A phenylalanine at the start of a helix lay at the centre of the site studied here, flanked by a proline and a leucine. The target was a DUF1398 family protein from Bacillaceae, or possibly one domain of it, and the binder was a nanobody. All structures, and every gain or loss in binding, came from computation and were not verified experimentally.

Target sequence: MLDELSQRGINEYEIEVATGQATYKGVYKEFKTDSQVNLVVSDNFNRKKVLAAIANISLPFLAFLQEIAEAGIVSYRVLIQEKKVLYLGARGEEIEEQLKI

Starting nanobody: QVQLQESGGGLVQAGGSLRLSCAASGRISSSYDMGWFRKAPGKEREFVAAISLSDGSTYYADSVKGRFAFSRDNAKNTVYLQMNSLKPEDTAVYYCVATLSPLGFTANDDFPGYWGQGTQVTVSS

Predicted starting complex, target first:
Amino acid sequence: MLDELSQRGINEYEIEVATGQATYKGVYKEFKTDSQVNLVVSDNFNRKKVLAAIANISLPFLAFLQEIAEAGIVSYRVLIQEKKVLYLGARGEEIEEQLKI
Amino acid sequence: QVQLQESGGGLVQAGGSLRLSCAASGRISSSYDMGWFRKAPGKEREFVAAISLSDGSTYYADSVKGRFAFSRDNAKNTVYLQMNSLKPEDTAVYYCVATLSPLGFTANDDFPGYWGQGTQVTVSS
């Protein structure tokens, strides 16, 4: 799936956790989806809980959003060529995940 | 445009069971997840359960694990939530939702999340 986005010219996308809204960015195009949900993002950043959600590769997207919202993540960016994900908390907390090649 | 319709709510005594249905008015891509949220008076909306339409993986909130179970009927574009061993704290309006995975998005204009109107579940003690 990431390879398919890259073939369509998408370099990265960002997810707003509270809404599931995605912003896709490419060389010539940027577009946003509609809001899909309205989740409550915790004020309490919990790194261990974020890492646990990341480790559970069988989570449906909706469940993943719920888990990281409860862990205090406000957004995450997928950098397709770099094969990494940057998770952002409300006070500038960051977690980086390296996607396997 | 797809619409989701919940059914199967009602009044039941504690310890009883209900089966909720969520029927889609049209075909939903397997890139969608479907799920249930619930809203009780005086409480924030709570995630209940989700299922991936691509591989059937399920996930349940801790408060309902072991009591609630998903199933689906792909021919009818319908998912079901079997609710067993119901408790008064399960009383809420239950909303079906369908959300598109970011990997399933295309450059087309339609990227909606779909929500049902809700069905009331009331569990008496």

Residues are numbered sequentially along each chain, without an antibody numbering scheme. The central phenylalanine was the target's F61. In the starting model, the nanobody's CDR1 and CDR2 met the stretch around it, from L59 to E67, while CDR3 reached the strand residues Y13, I15 and Y24 and the loop carrying Q36. Each round mutated the parent sequence, meaning the best design up to that point, and was compared with it.

## Round 1: S57G and G113R

The nanobody's S57, in CDR2, grazed target S58 and P60, while G113, in CDR3, lay lightly against target S35 and Q36. The double mutant underperformed in silico and was set aside. It had no reliable pose. Arginine may have crowded the space beside the target loop, or glycine may have loosened CDR2.

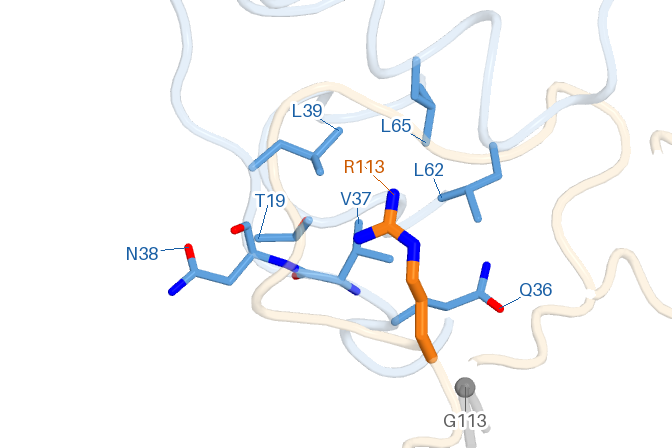
G113R overlaid on the parent pose near target Q36, V37 and N38, with the old side chain gray, the new one orange and target residues blue. Here and below, any dashes link polar atoms that lie close in one sampled model; the text goes by what most predictions agree on, which may be fewer bonds.

## Round 2: I51R and F111Y

In CDR2, I51 made only marginal contact with target P60, whereas F111 in CDR3 rested against target T33. Together the mutations were expected to reduce affinity. No dependable complex emerged, so the effects of the new charge and the added hydroxyl could not be told apart.

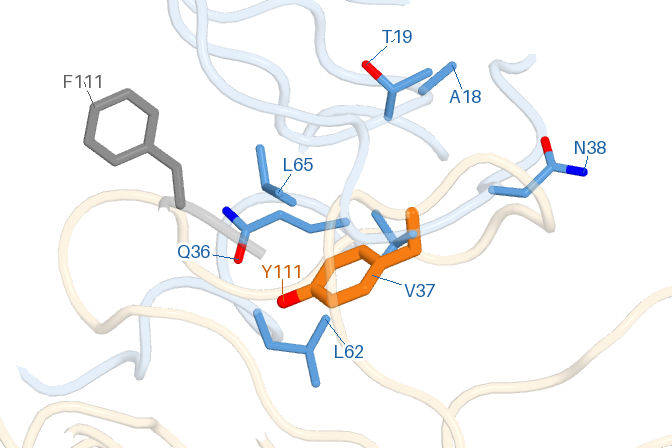
F111Y overlaid on the parent pose near target T19, Q36 and V37.

## Round 3: D33Y, F105S and G113P

The CDR1 residue D33 lay against target P60 and F61 and hydrogen-bonded to the backbone of F61 and L62. In CDR3, F105 contacted target Y24 and T33, and G113 skimmed S35 and Q36. This variant was a poorer predicted binder, and its placement was uncertain. Aspartate suits the exposed backbone amides at the start of a helix, so its loss was a plausible cause, although the removed ring or the new proline could also have contributed.

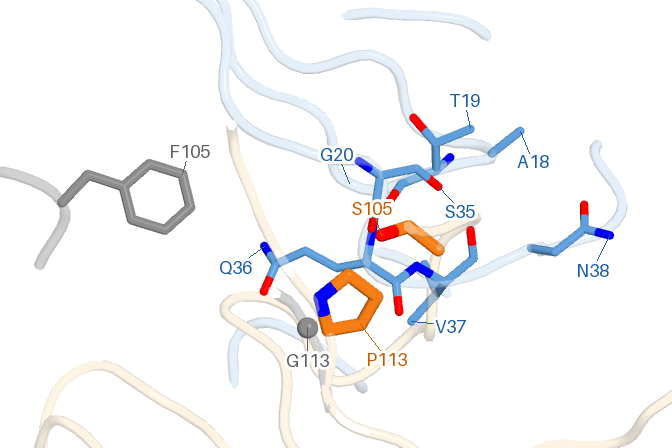
F105S and G113P overlaid on the parent pose near target T19, S35 and Q36.

## Round 4: S101R

The small CDR3 residue S101 only brushed the target's F61. Arginine here was predicted to be damaging. The complex could not be modelled with confidence, but a long, charged side chain was perhaps hard to accommodate beside that ring.

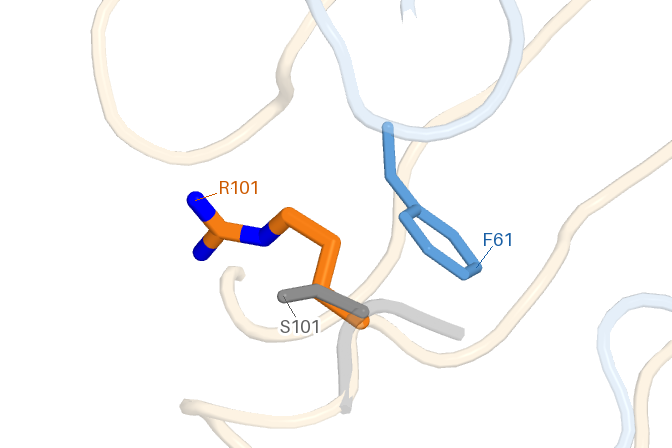
S101R beside target F61.

## Round 5: F111N

This mutation removed the CDR3 ring that leaned on target T33. The variant underperformed in silico and lacked a trustworthy pose. Since nothing else changed, phenylalanine probably supplied packing, against the target or within its own loop, that a small polar amide could not.

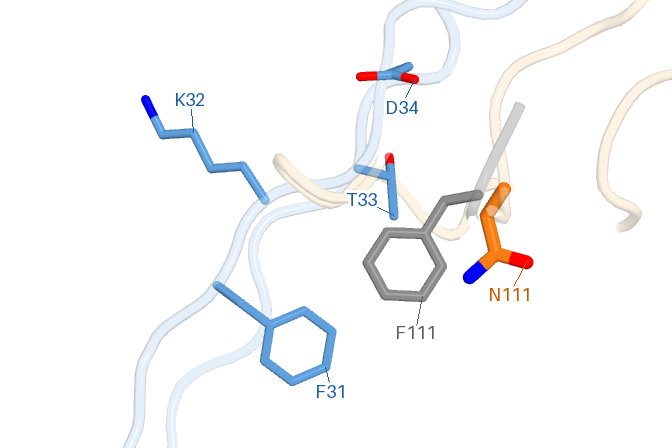
F111N overlaid on the parent pose near target F31, T33 and D34.

## Round 6: T99I and S101P

Both positions lay in CDR3, where T99 contacted only target Q36 and S101 just reached F61. The pair was expected to enhance affinity, and the variant became the parent sequence. I99 kept Q36 and added target V37, F61 and L62, while P101 settled against F61. Isoleucine appeared to fill a hydrophobic recess and proline may have stiffened the loop, but their separate contributions were unknown.

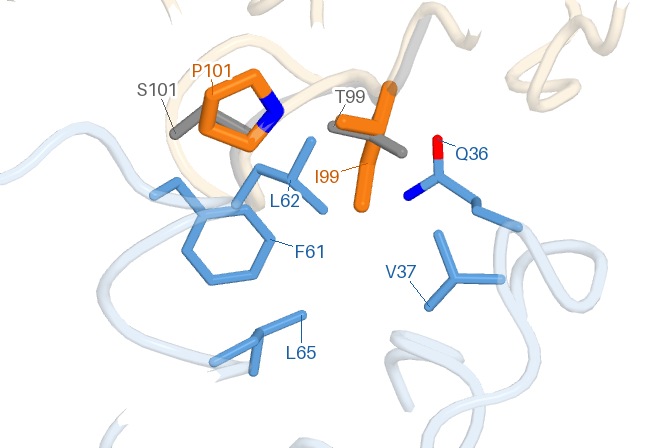
T99I and S101P with target Q36, V37, F61, L62 and L65.

## Round 7: Y59L

The nanobody's Y59, in CDR2, lay across target L59, P60, A63 and E67 and formed a hydrogen bond with E67. Leucine made it a much poorer predicted binder, with no convincing pose. The mutation removed both the flat ring and its hydroxyl, and this round alone could not show which mattered.

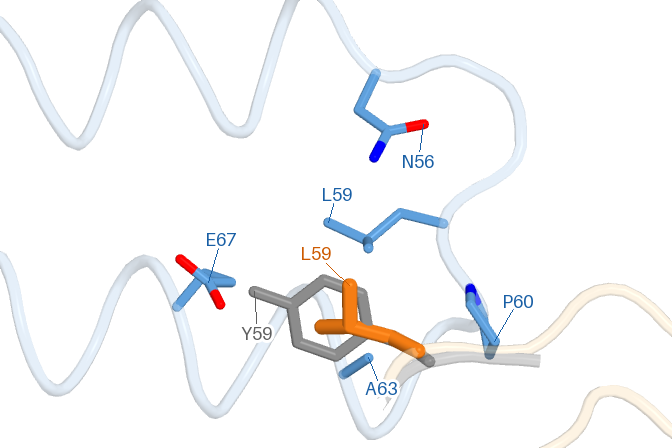
Y59L near target L59, P60, A63 and E67.

## Round 8: D33R, S52G and S57A

The nanobody's D33 bonded to the backbone of target F61 and L62. In CDR2, S52 sat against target P60, and S57 lightly met S58 and P60. The combination was predicted to be severely damaging and gave no reliable complex. Arginine cannot accept hydrogen bonds as aspartate does, which offered one explanation, though both serines were lost as well.

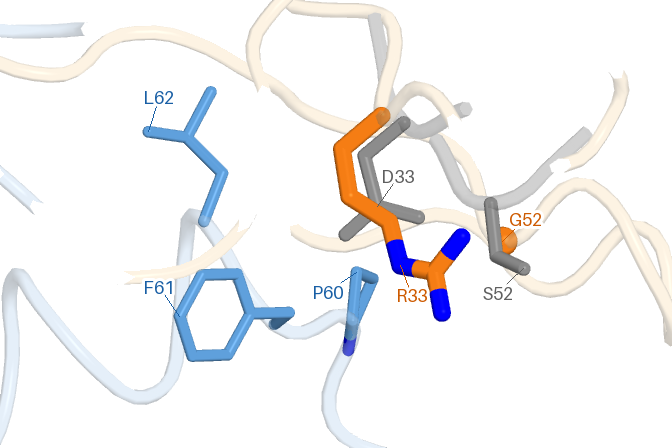
D33R and S52G overlaid on the parent pose near target P60, F61 and L62.

## Round 9: P112Q

P112, late in CDR3, had only glancing contact with target D34 and Q36. The glutamine variant outperformed the parent sequence in silico by a wide margin and replaced it. Q112 touched the same residues just as lightly, while the nanobody's F105 gained target L5 and lost F31. These contacts did not explain so large a gain, although removing proline may have let the loop settle differently.

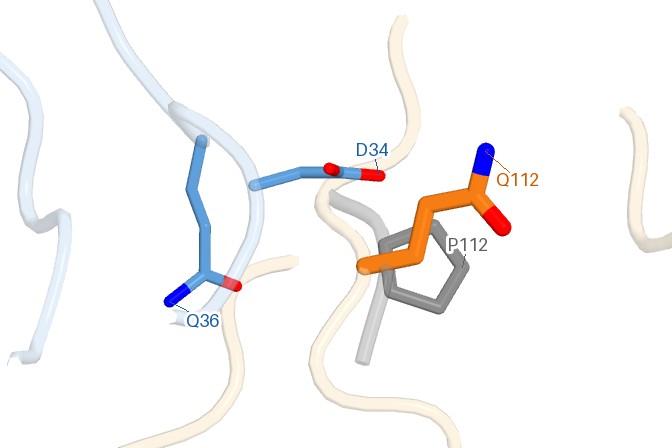
P112Q beside target D34 and Q36.

## Round 10: D33T, I99D and F111P

On the nanobody, D33 held the backbone of target F61 and L62, I99 contacted Q36, V37, F61 and L62, and F111 covered target T33. Changing all three was expected to reduce affinity sharply. No pose was credible. Burying a charge at position 99 was probably costly, but either of the other mutations could have added to the loss.

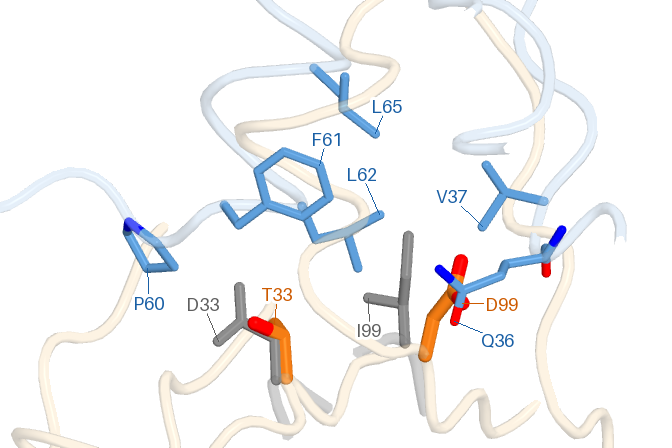
I99D and D33T overlaid on the parent pose near target V37, P60, F61 and L62.

## Round 11: I99S

Here only I99 changed, the CDR3 residue lodged among target Q36, V37, F61 and L62. The result was a far poorer predicted binder that could not be placed reliably. Serine presumably left the recess unfilled, supporting the view that this position needed hydrophobic bulk.

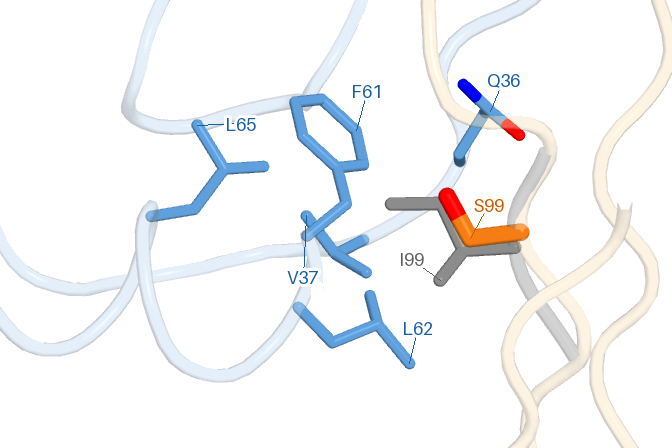
I99S among target Q36, V37, F61, L62 and L65.

## Round 12: D33G and P102F

The nanobody's D33 engaged the start of the target helix. P102, in CDR3, nestled against target Y13, I15 and F61, and its backbone hydrogen-bonded to Y24. The variant underperformed badly in silico, leaving its pose unresolved. Glycine removed the carboxylate and phenylalanine may have overfilled the proline's niche, so either could have been responsible.

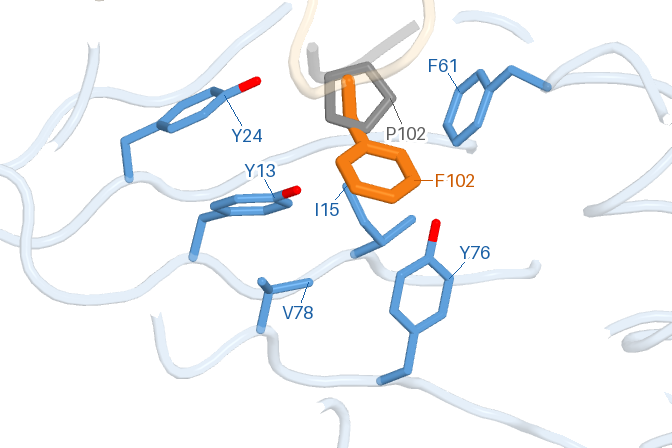
P102F near target Y13, I15, Y24 and F61.

## Round 13: I51L

This conservative mutation altered a CDR2 residue that scarcely reached target P60. It was predicted to be tolerated, with essentially no change, and the parent sequence was retained. L51 made no persistent target contact, consistent with a role away from the interface. Elsewhere, the nanobody's F105 and Q112 gained packing with target F31 and D34, respectively, while L103 lost target L5.

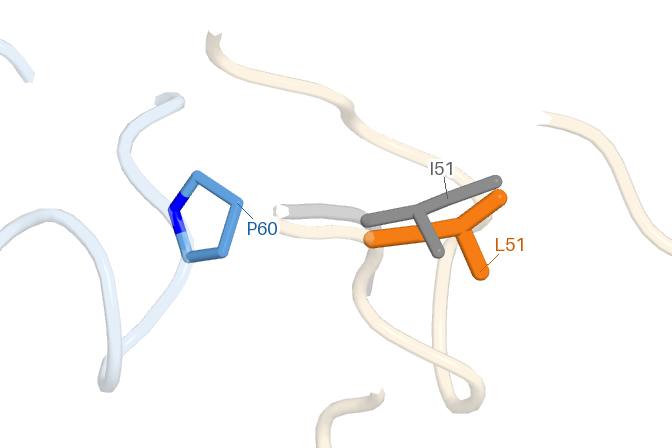
I51L near target P60.

## Round 14: P101W and L103S

In CDR3, P101 rested on target F61, and L103 sat among target M1, L2, L5 and Y13. The two mutations were expected to reduce affinity greatly. W101 still lay against F61, but S103 retained only faint contact with M1 and Y13. Lost hydrophobic packing at the target's N-terminus was the visible change, though removing proline may also have disturbed the loop.

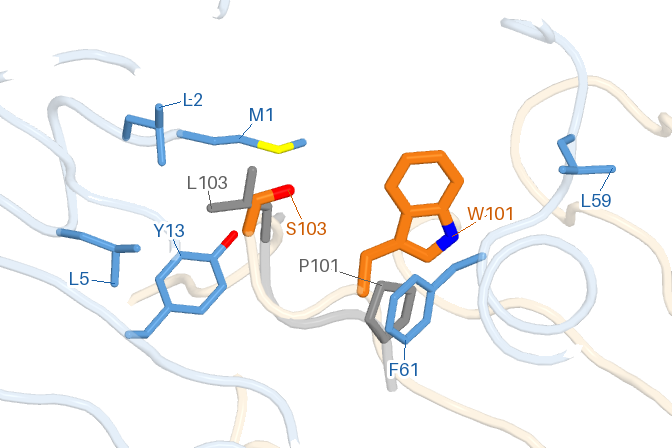
L103S and P101W with target M1, L2, L5, Y13 and F61.

## Round 15: P102E

The nanobody's P102 occupied the niche formed by target Y13, I15 and F61, with a backbone bond to Y24. Glutamate was predicted to be highly damaging. With no dependable pose, the likely reasons were a charge in nonpolar surroundings and the loss of proline's backbone restraint.

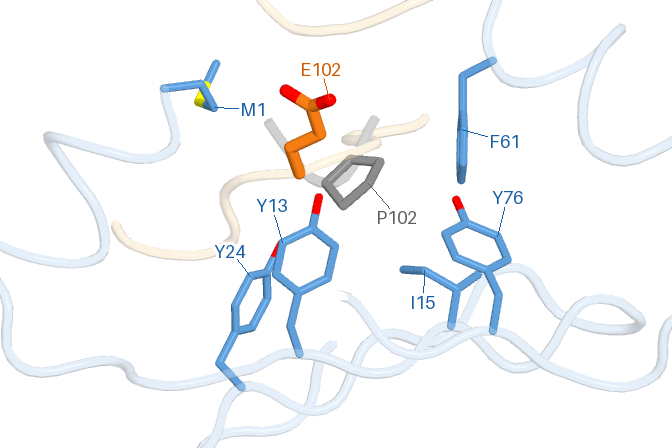
P102E near target Y13, I15, Y24 and F61.

## Round 16: A50K and Y59E

In CDR2, A50 fitted against target P60 and L62, and Y59 spanned target L59, P60, A63 and E67. This pair yielded a much poorer predicted binder, whose position remained uncertain. Lysine probably lacked room, while glutamate both removed the ring and brought a like charge near E67.

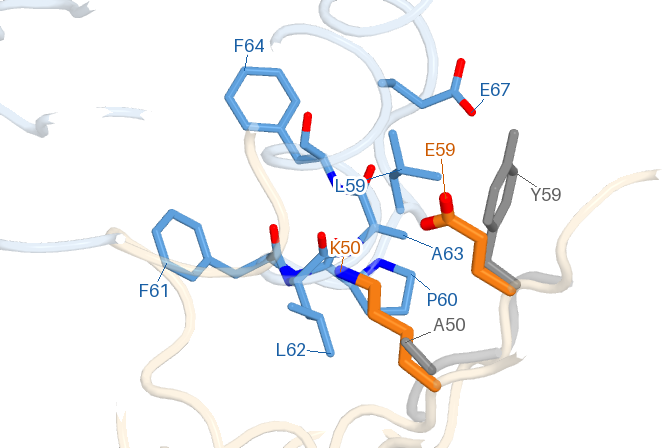
Y59E and A50K overlaid on the parent pose near target P60, L62, A63 and E67.

## Round 17: Y59F, I99F and L100K

The nanobody's Y59 supplied ring packing and a hydrogen bond to target E67, I99 filled the recess by target V37, F61 and L62, and L100 bonded to target Q36 through its backbone. The triple mutant outperformed the parent sequence in silico and took its place.

F59 kept the packing without the hydrogen bond, suggesting that the ring was what leucine had lacked in round 7. F99 extended its reach to target G20 and L65, and K100 preserved the backbone bond. The nanobody's F105 also gained target R8, while D33 lost packing with F61 and the framework residue F47 lost L62. Fuller occupation of the recess was a plausible benefit, but no mutation was tested alone.

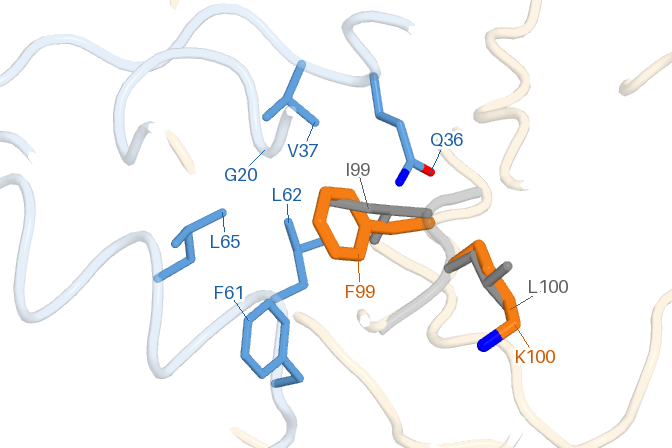
I99F and L100K with target G20, Q36, V37, F61, L62 and L65.

## Round 18: P102I

The nanobody's P102 still contacted target Y13, I15 and F61 and bonded to Y24. Isoleucine was expected to reduce affinity substantially, and no reliable pose was found. Hydrophobicity alone therefore seemed insufficient. Proline's compact shape and backbone restraint could account for all the results at this position.

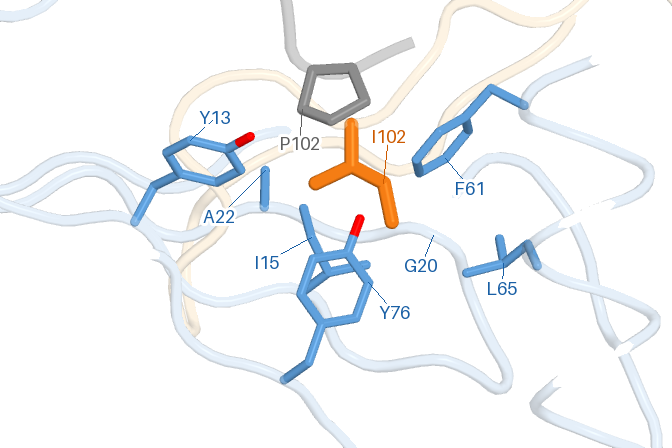
P102I overlaid on the parent pose near target Y13, I15, F61 and Y76.

## The resulting design and its site

The best design came from round 17 and carried Y59F, T99F, L100K, S101P and P112Q relative to the start. It was a far better predicted binder than the starting nanobody, and its interface was modelled with confidence.

Final nanobody: QVQLQESGGGLVQAGGSLRLSCAASGRISSSYDMGWFRKAPGKEREFVAAISLSDGSTFYADSVKGRFAFSRDNAKNTVYLQMNSLKPEDTAVYYCVAFKPPLGFTANDDFQGYWGQGTQVTVSS

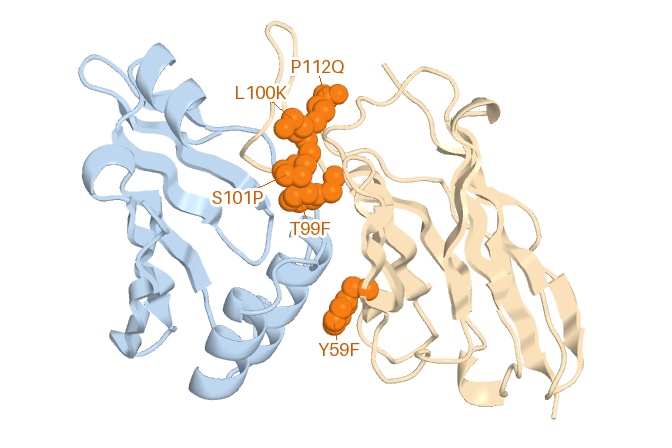
The whole final complex, with the target pale blue, the nanobody pale orange and side chains differing from the start shown as orange spheres.

The predictions favored hydrophobic CDR3 side chains around the target's F61. Nanobody position 99 suited a large nonpolar residue reaching target V37, F61 and L62, and position 102 suited proline against Y13 and I15. Proline at 101, leucine at 103 and phenylalanine at 111 completed this surface. Position 59 favored an aromatic ring over target P60 and A63, with the hydroxyl apparently dispensable. Glutamine was strongly preferred to proline at 112, for reasons the contacts left unclear.

The polar anchors largely involved backbone atoms: the nanobody's D33 bonded to target F61 and L62, and its K100, G113 and W115 to target Q36. Every variant lacking D33 fared worse, although each carried other mutations. Overall, the predictions favored keeping that aspartate and a small residue at 50, and avoiding charges at 99, 101 and 102, small polar residues at 99, 103 and 111, and the loss of the ring at 59 or the proline at 102.